# Fitting a nanobody to an Xcc1710-like protein

How does a binder hold a surface made largely of loops, where exposed backbone lies between acidic and basic side chains? Polar groups that give up water need new partners, and nonpolar groups need something to rest against. That is the problem posed by this site on an Xcc1710-like domain-containing protein from Pseudomonadota.

Target sequence: MKLSPLLSKDKQVIKAYDSSGFDVNGKHYNASIFVTSNQTEIWNVEGDPQKLKYSDFEEYISNKNLDVLLVGTGIKFVMIPQQLRQSMRNVGIGVECMDTAAGCRTYNILLSEGRSVAAALMIAG

Starting nanobody (VHH): QVQLVESGGGLVQAEGSLRLSCLVSGDYSSTASLGWYRQAPGKQREFVARILGSGDILYADSVRGRFTISKDNSKKTLYLQMGSLQPEDTAVYYCRLSWYSEYWGQGTQVTVSS

Structure prediction before any mutation:
């Protein structure tokens, strides 16, 4: 990698996580979150990943041109609906589903590779 | 600095074919995402096709089965092979690269006559 990484005070890196929530750049969130390189938002969703719909993401993904969306399903991996995956593919977003701990780690890795990644992370506790 | 130059647009009859090219100059990683978007008059720019950094290929439902995205790394060129073209495919087509930042080409006009 020969280009200097963006020296951004806004780059959102997940520093820690546990059953009570997330630390993103020193700020604590005690709820489910939607994280992009520029912004961390409270993600207002019910706790059942099998009921996730495109509308649960729509306001968070709009106008961001994301490449990859990681969905962290809480303490255990839970399969998300195929219809959600199809809807995301139609707008050019690749979806990867995993437990929330893996989601946090994978988000940081993909961010560090220069990928346009978001993570929608259900709280694990 | 990455720069993108599209070519291959033009006027084509319905049911015809056209191949778009996008020459990418500058340094970028194999983790970069490359893709095509389009914008018809009075409409928002919309996703057409993308090759993700993983190598996965995605298409909008409206073009699946008719368009094929590909790239030639030795020529640093992204392609969009468009078949079975319809008047609703008329738009300015943009090449996009995403790696730390996003980069866009100037666009190339595709016009499909009935």
């Amino acid at each position: 990698m020969k280009l200097s990484p963006l020296l951004s005070k806004d780059k959102q890196v997940i520093k820690a996580y546990d059953s009570s929530g997330f630390d993103v750049n020193g700020k604590h969130y005690n709820a489910s979150i939607f994280v992009t390189s520029n912004q961390t938002e409270i993600w207002n969703v019910e706790g059942d990943p099998q009921k996730l719909k495109y509308s649960d993401f729509e306001e968070y993904i709009s106008n961001k041109n994301l490449d990859v969306l990681l969905v962290g399903t809480g303490i255990k991996f839970v399969m998300i609906p195929q219809q959600l995956r199809q809807s995301m593919r139609n707008v050019g977003i690749g979806v990867e589903c995993m437990d929330t701990a893996a989601g946090c780690r994978t988000y940081n890795i993909l961010l560090s590779e220069g990928r346009s990644v978001a993570a929608a992370l259900m709280i694990a506790g | 600095q990455v720069q993108l130059v599209e070519s291959g647009g033009g006027l084509v009859q319905a049911e015809g074919s056209l191949r778009l090219s996008c020459l990418v100059s500058g340094d970028y990683s194999s983790t970069a995402s490359l893709g095509w978007y389009r914008q018809a008059p009075g409409k928002q720019r919309e996703f057409v096709a993308r090759i993700l950094g993983s190598g996965d290929i995605l298409y909008a439902d409206s073009v699946r089965g008719r368009f094929t995205i590909s790239k030639d790394n030795s020529k640093k060129t992204l392609y969009l092979q468009m078949g079975s073209l319809q008047p609703e495919d008329t738009a300015v087509y943009y090449c996009r690269l995403s790696w730390y930042s996003e980069y866009w080409g100037q666009g190339t006009q595709v016009t499909v006559s009935s």

All structures here are modelled, so every effect on binding is a prediction. Numbering runs sequentially along each chain, without an antibody scheme. Substitutions are always in the binder, and each step is compared with the running best, initially the starting design.

## The CDR3 loop

Problem: What does Tyr100Thr/Glu102Gln do to binding?

Solution: Predicted binding becomes much weaker. The binder's Tyr100 lies against target Glu113 and Gly114 and hydrogen-bonds to the backbone of Ser112 and Gly114, while its Glu102 only grazes target Asn65. The variant has no reliable pose. Losing the ring is a plausible cause, but neither substitution is tested alone.

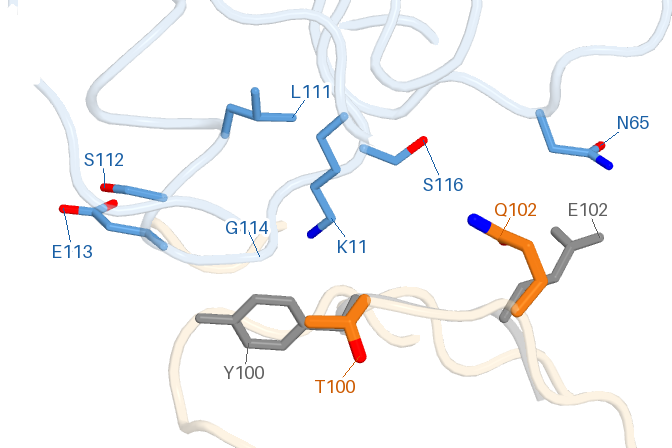
Tyr100Thr/Glu102Gln near target Asn65 and Ser112 to Gly114, with old side chains gray, new ones orange and target residues blue. Each close-up shows one of several predicted models, with close polar atoms joined by dashes; the description keeps to bonds found in a majority of the models.

Problem: Does Trp99Ile impair binding?

Solution: Yes, severely, in the prediction. Trp99 in CDR3 covers target Gly114 and hydrogen-bonds to the Glu113 backbone. Isoleucine, smaller and without a side-chain donor, leaves the complex uncertain, suggesting that hydrophobicity alone is not enough.

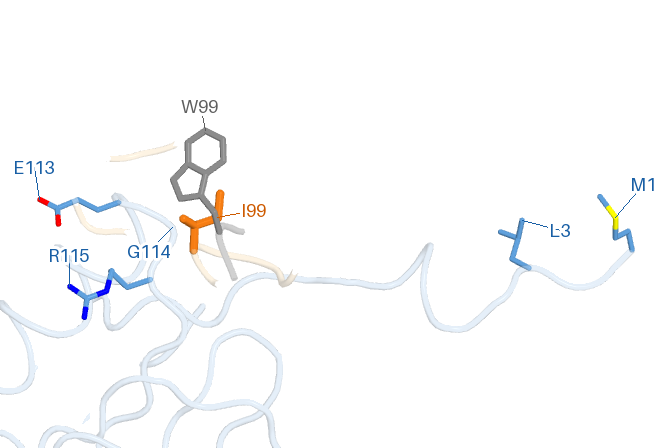
Trp99Ile beside target Glu113, Gly114 and Arg115.

## CDR2 and the loop edges

Problem: Would skipping Leu58Ile mean missing a better binder?

Solution: No, it is expected to bind about the same, and the starting design stays. Both isomers at this CDR2 position rest on target Arg89, Gly92 and Ile93. Framework Phe47 loses its contact with target Asn90, at no evident cost.

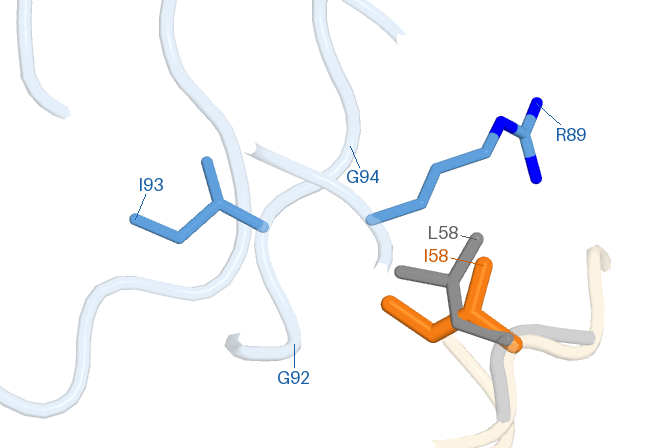
Leu58Ile against target Arg89, Gly92 and Ile93.

Problem: Does Leu58Met/Tyr100Phe make a better or a worse binder?

Solution: A better one, by prediction, and it becomes the running best. Flexible Met58 trades target Arg89 for Gly94 while keeping Gly92 and Ile93. Phe100 lacks the hydroxyl's bond to target Ser112 but packs against that residue and retains the backbone bond to Gly114.

Elsewhere, the binder's Ser33 gains a hydrogen bond to target Asp67, its Arg50 settles against target Gly92, and its Asp56 no longer sits near the like-charged target Glu96. The credit belongs to the pair.

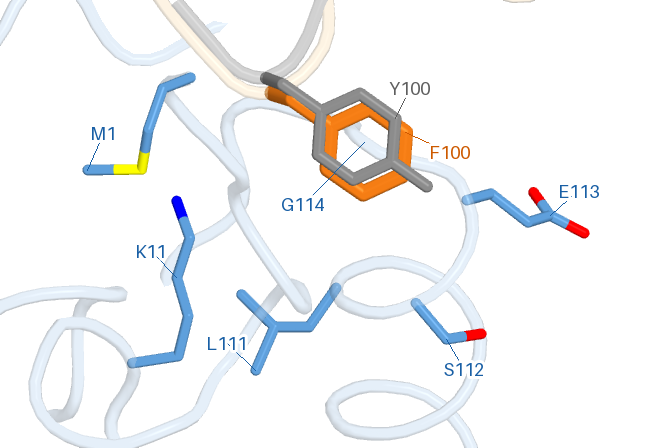
Tyr100Phe beside target Ser112, Glu113 and Gly114.

## Around the target's Asp67

Problem: Is Leu52Ile/Arg96Lys likely to gain or lose affinity?

Solution: It is predicted to lose affinity. Leu52 in CDR2 packs against target Asp67, whereas isoleucine only brushes Arg115. Arg96 in CDR3 forms a salt bridge with target Asp67 and a hydrogen bond to the Asn65 backbone; lysine hardly reaches either. The binder's Arg50 also loses contacts with target Leu66 and Gly92, and a new bond from its Ser98 to target Ser116 does not compensate. Either substitution could be responsible.

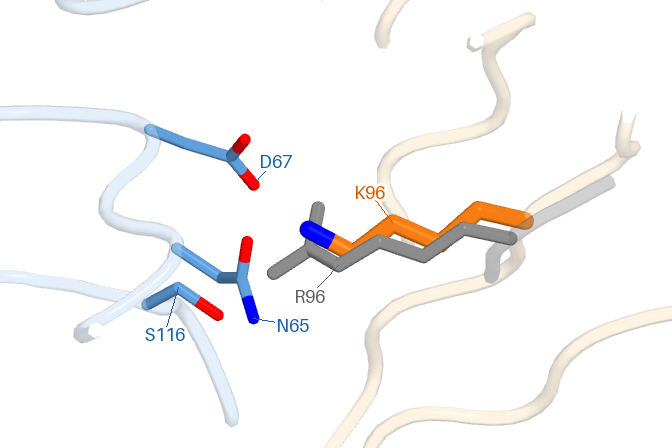
Arg96Lys near target Asn65 and Asp67.

Problem: What consequence does Arg96Tyr have for binding?

Solution: Modelled binding weakens sharply, and no dependable pose emerges. Tyrosine can donate a hydrogen bond, but it cannot supply the positive charge that pairs with target Asp67.

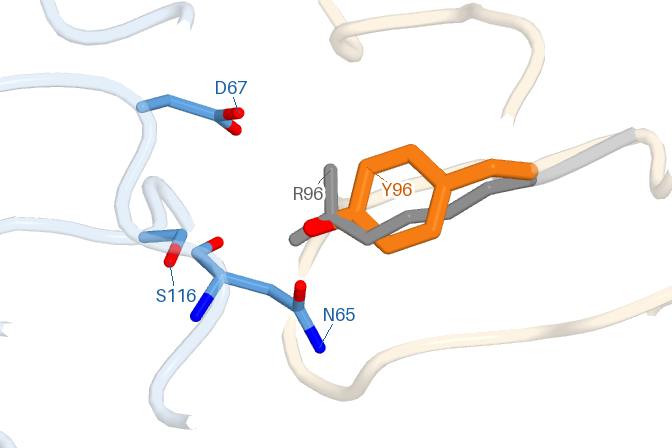
Arg96Tyr laid onto the earlier design's pose, near target Asn65 and Asp67.

Problem: Is binding impaired by Ser98Lys/Phe100Gln?

Solution: Yes, the prediction is far worse. Ser98 in CDR3 lightly touches target Asp67, Gly114 and Ser116, and Phe100 covers target Ser112 to Gly114. The variant cannot be placed with confidence. Ring loss may be responsible, or a lysine too near target Arg115.

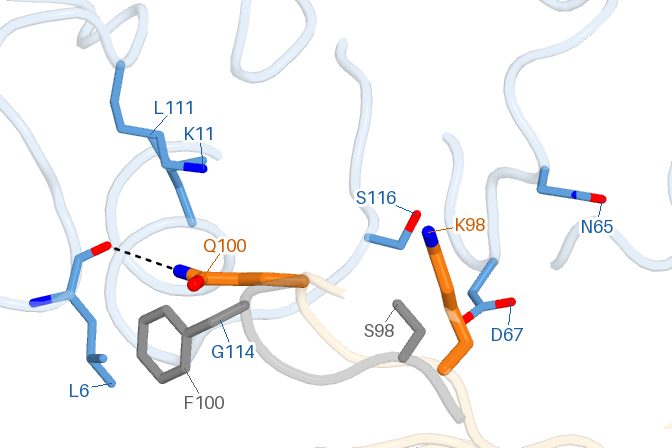
Ser98Lys/Phe100Gln near target Asp67, Gly114 and Ser116.

Problem: Would leaving out Ser33Asp cost us a better binder?

Solution: No, predicted binding declines. Ser33 in CDR1 hydrogen-bonds to target Asp67. Aspartate gains a salt bridge with target Arg115 but presses its negative charge against Asp67, and the binder's Thr31 loses its bond to the target's Glu113 backbone. These costs apparently outweigh the new bridge.

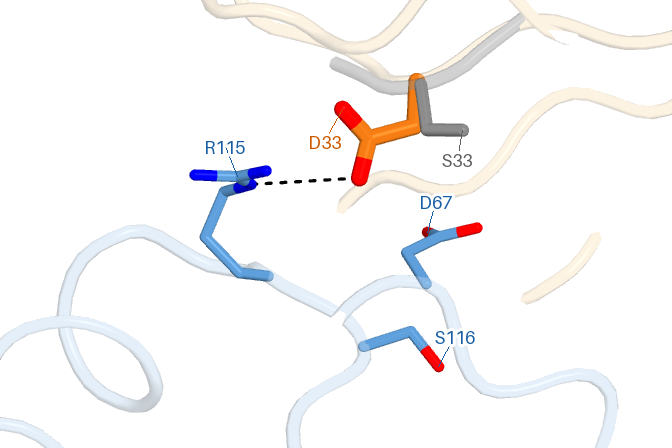
Ser33Asp near target Asp67 and Arg115.

Problem: Is the binder better or worse with Leu52Arg?

Solution: Much worse, as computed. A cation might seem a natural replacement for a leucine lying on target Asp67, yet no convincing complex results. The binder's Arg50 and Arg96 already pair with that acid, and target Arg115 is close, so another positive charge may be unwelcome.

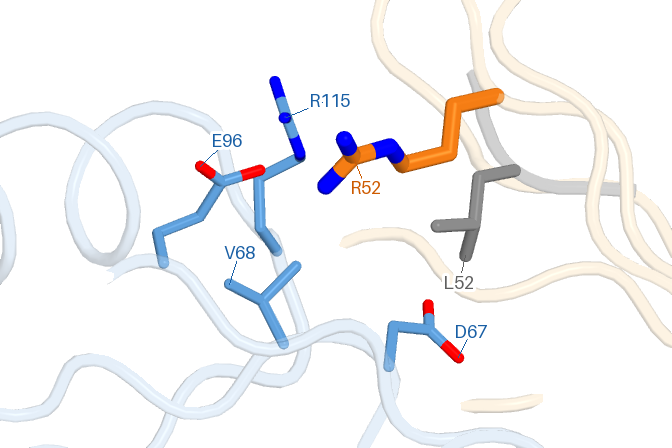
Leu52Arg near target Asp67 and Arg115.

Problem: Should Ser98Asn raise or lower affinity?

Solution: Expected affinity falls. Asparagine exchanges serine's glancing contacts for a hydrogen bond to the target's Gly114 backbone. The contacts do not explain the loss, though stripping water from an amide can cost more than one bond repays.

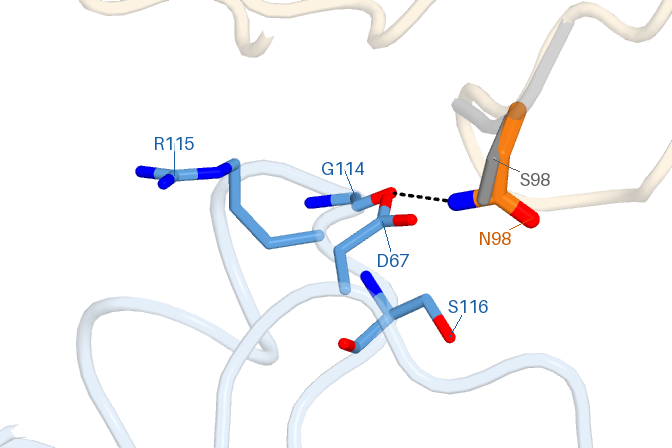
Ser98Asn near target Asp67, Gly114 and Ser116.

Problem: How does Leu52Lys affect binding?

Solution: Predicted binding becomes far weaker. Leucine's packing on target Asp67 again gives way to an unresolved pose. The matching results for lysine and arginine suggest that this position suits a shorter, uncharged side chain.

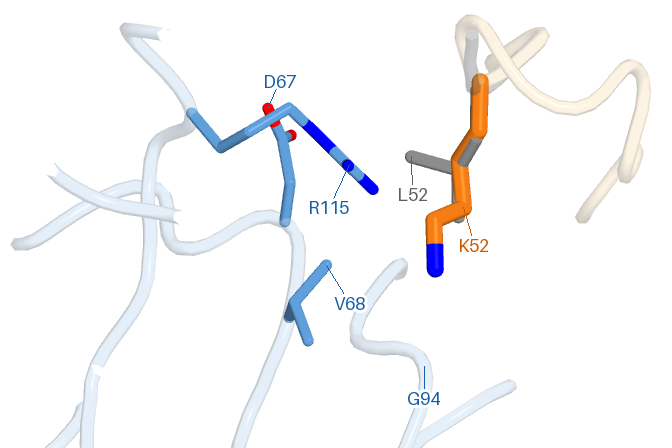
Leu52Lys laid onto the earlier design's pose, near target Asp67 and Arg115.

Problem: Does Arg96His harm binding?

Solution: Yes, greatly, in the model, which finds no trustworthy pose. Histidine is shorter than arginine and mostly uncharged at neutral pH. Arginine probably suits this position because it combines charge, reach and several donors, engaging target Asp67 and Asn65 together.

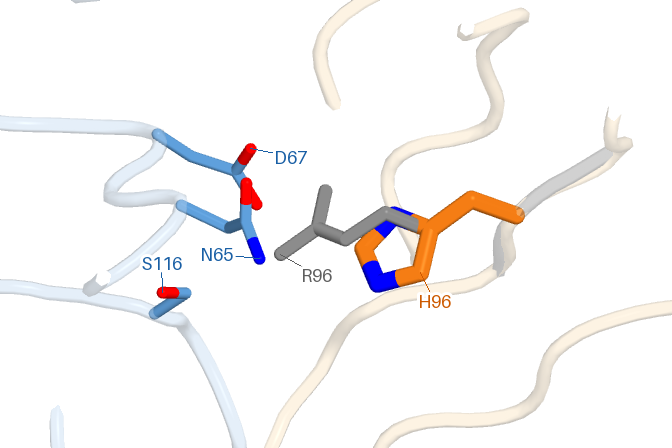
Arg96His laid onto the earlier design's pose, near target Asn65 and Asp67.

## The flanks at target Arg89 and Arg115

Problem: Would passing over Asp56Gln/Phe100Tyr forfeit a better binder?

Solution: No, computed binding drops steeply. In the running best, Asp56 in CDR2 forms a salt bridge with target Arg89. Glutamine makes no lasting contact, and the binder's Arg64 now lies near that same positive charge. Tyr100 recovers its bond to target Ser112. Since the starting design accommodates that tyrosine, the lost acid is the likelier cause, although it is not isolated.

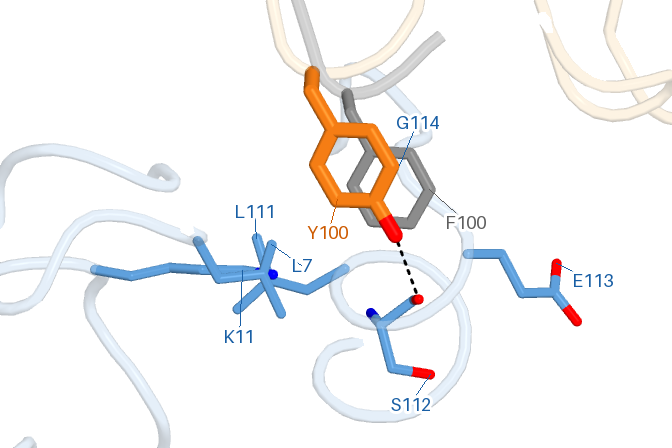
Phe100Tyr beside target Ser112, Glu113 and Gly114.

Problem: Does Ser98Tyr turn this into a better or a worse binder?

Solution: A better binder is predicted, and it becomes the running best. Where serine scarcely makes contact, tyrosine lies against target Arg115 and Ser116. Framework Tyr37 also comes to rest on target Asn65. A broad ring suits an arginine's long, flat side chain and probably fills space that serine and asparagine leave open.

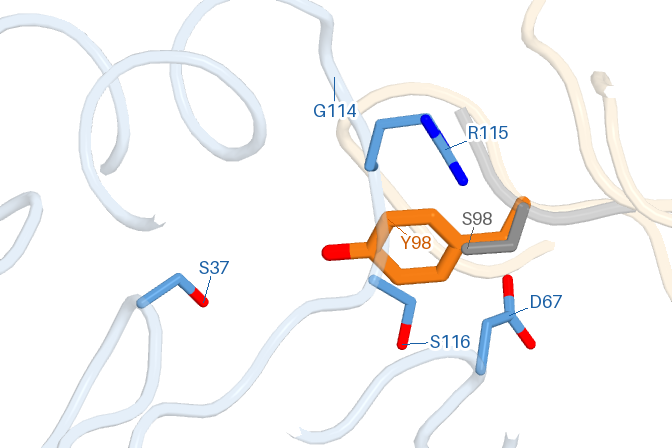
Ser98Tyr beside target Arg115 and Ser116.

Problem: Is Tyr98Glu likely to gain or lose affinity?

Solution: It is predicted to lose a great deal, with no credible pose. Glutamate could in principle pair with target Arg115, but it removes the ring's packing and brings negative charge near target Asp67.

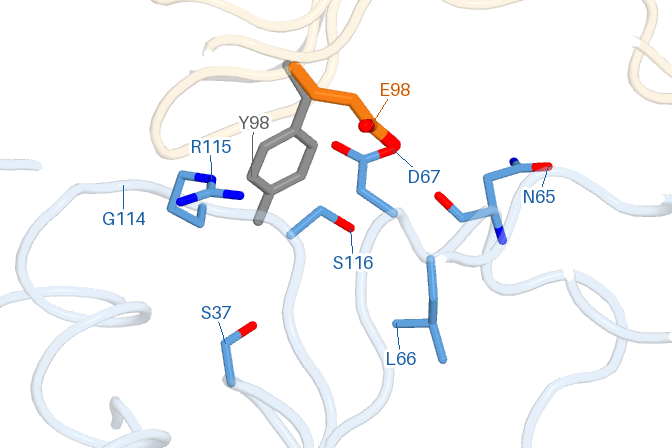
Tyr98Glu laid onto the earlier design's pose, near target Asp67, Arg115 and Ser116.

Problem: What follows for binding from Tyr98Thr?

Solution: Modelled binding is much weaker. Threonine keeps contact with target Ser116 but not Arg115. Although the binder's Arg96 gains packing on target Asn65, the distant edge loosens: its Asp56 and Ile57 release target Arg89, and its Phe47 leaves target Asn90. The ring may therefore help seat the whole nanobody.

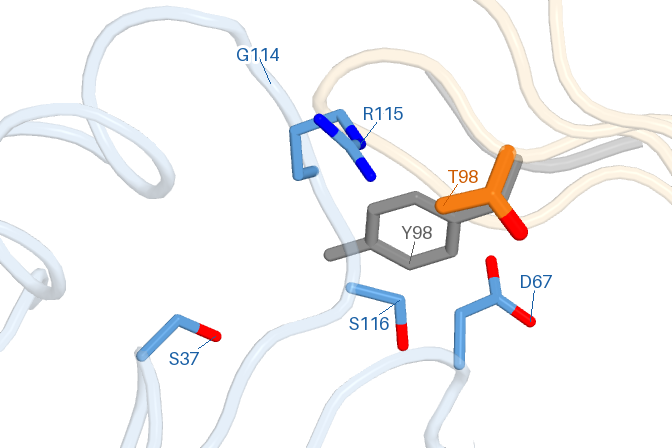
Tyr98Thr beside target Arg115 and Ser116.

## The backbone at target Leu66 and Gly92

Problem: Does Arg50Lys impair binding?

Solution: No, predicted binding improves greatly, and this becomes the running best. Lysine at this CDR2 position keeps arginine's salt bridge with target Asp67, along with its packing and backbone hydrogen bond at Gly92. It gives up packing on Asp67 and adds a bond to the target's Leu66 backbone. Its compact ammonium group may fit better among these oxygens, though arginine also reaches Leu66 in the starting design, so the contacts explain the gain only partly.

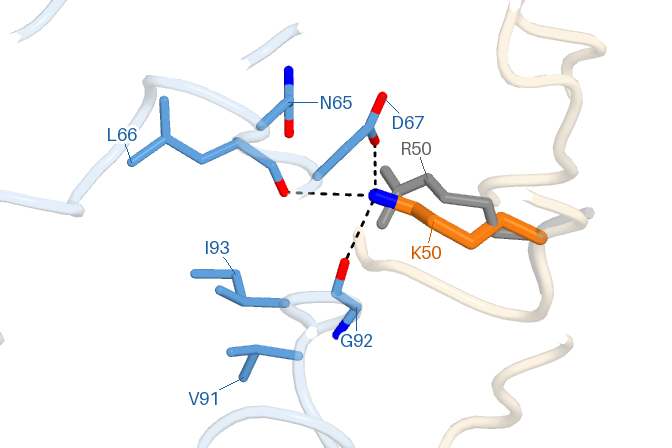
Arg50Lys among target Leu66, Asp67 and Gly92.

## What this target wants

The overall best carries Arg50Lys/Leu58Met/Ser98Tyr/Tyr100Phe. It has a confidently modelled interface and is predicted to bind far better than the starting design.

Final sequence: QVQLVESGGGLVQAEGSLRLSCLVSGDYSSTASLGWYRQAPGKQREFVAKILGSGDIMYADSVRGRFTISKDNSKKTLYLQMGSLQPEDTAVYYCRLYWFSEYWGQGTQVTVSS

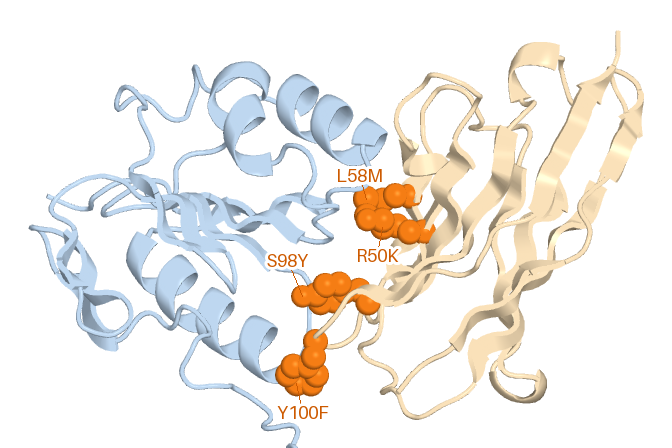
The final complex, with the target pale blue, the binder pale orange and side chains that differ from the start as orange spheres.

The predictions favor surrounding target Asp67 with particular binder residues: lysine at 50, arginine at 96, a small hydrogen-bond donor at 33 and leucine at 52. The two cations also bond to the target's backbone, so shape appears to matter alongside charge.

Along the target's Ser112 to Ser116, they favor aromatic side chains in CDR3: Tyr98, Trp99 and a ring at 100. Trp99 is supported by an early substitution, though it is not among the final design's main contacts. Along target Arg89 to Gly94, they favor an acid at binder position 56 and a nonpolar side chain at 58, both judged partly from paired substitutions. The binder's Phe47, Ile57 and Asp61 also hold this edge but are never varied.

The predictions argue against an acid at binder position 33 or 98, a cation at 52, replacing Arg96, and giving up the CDR3 rings, even where a substitution seems to offer a new salt bridge or hydrogen bond.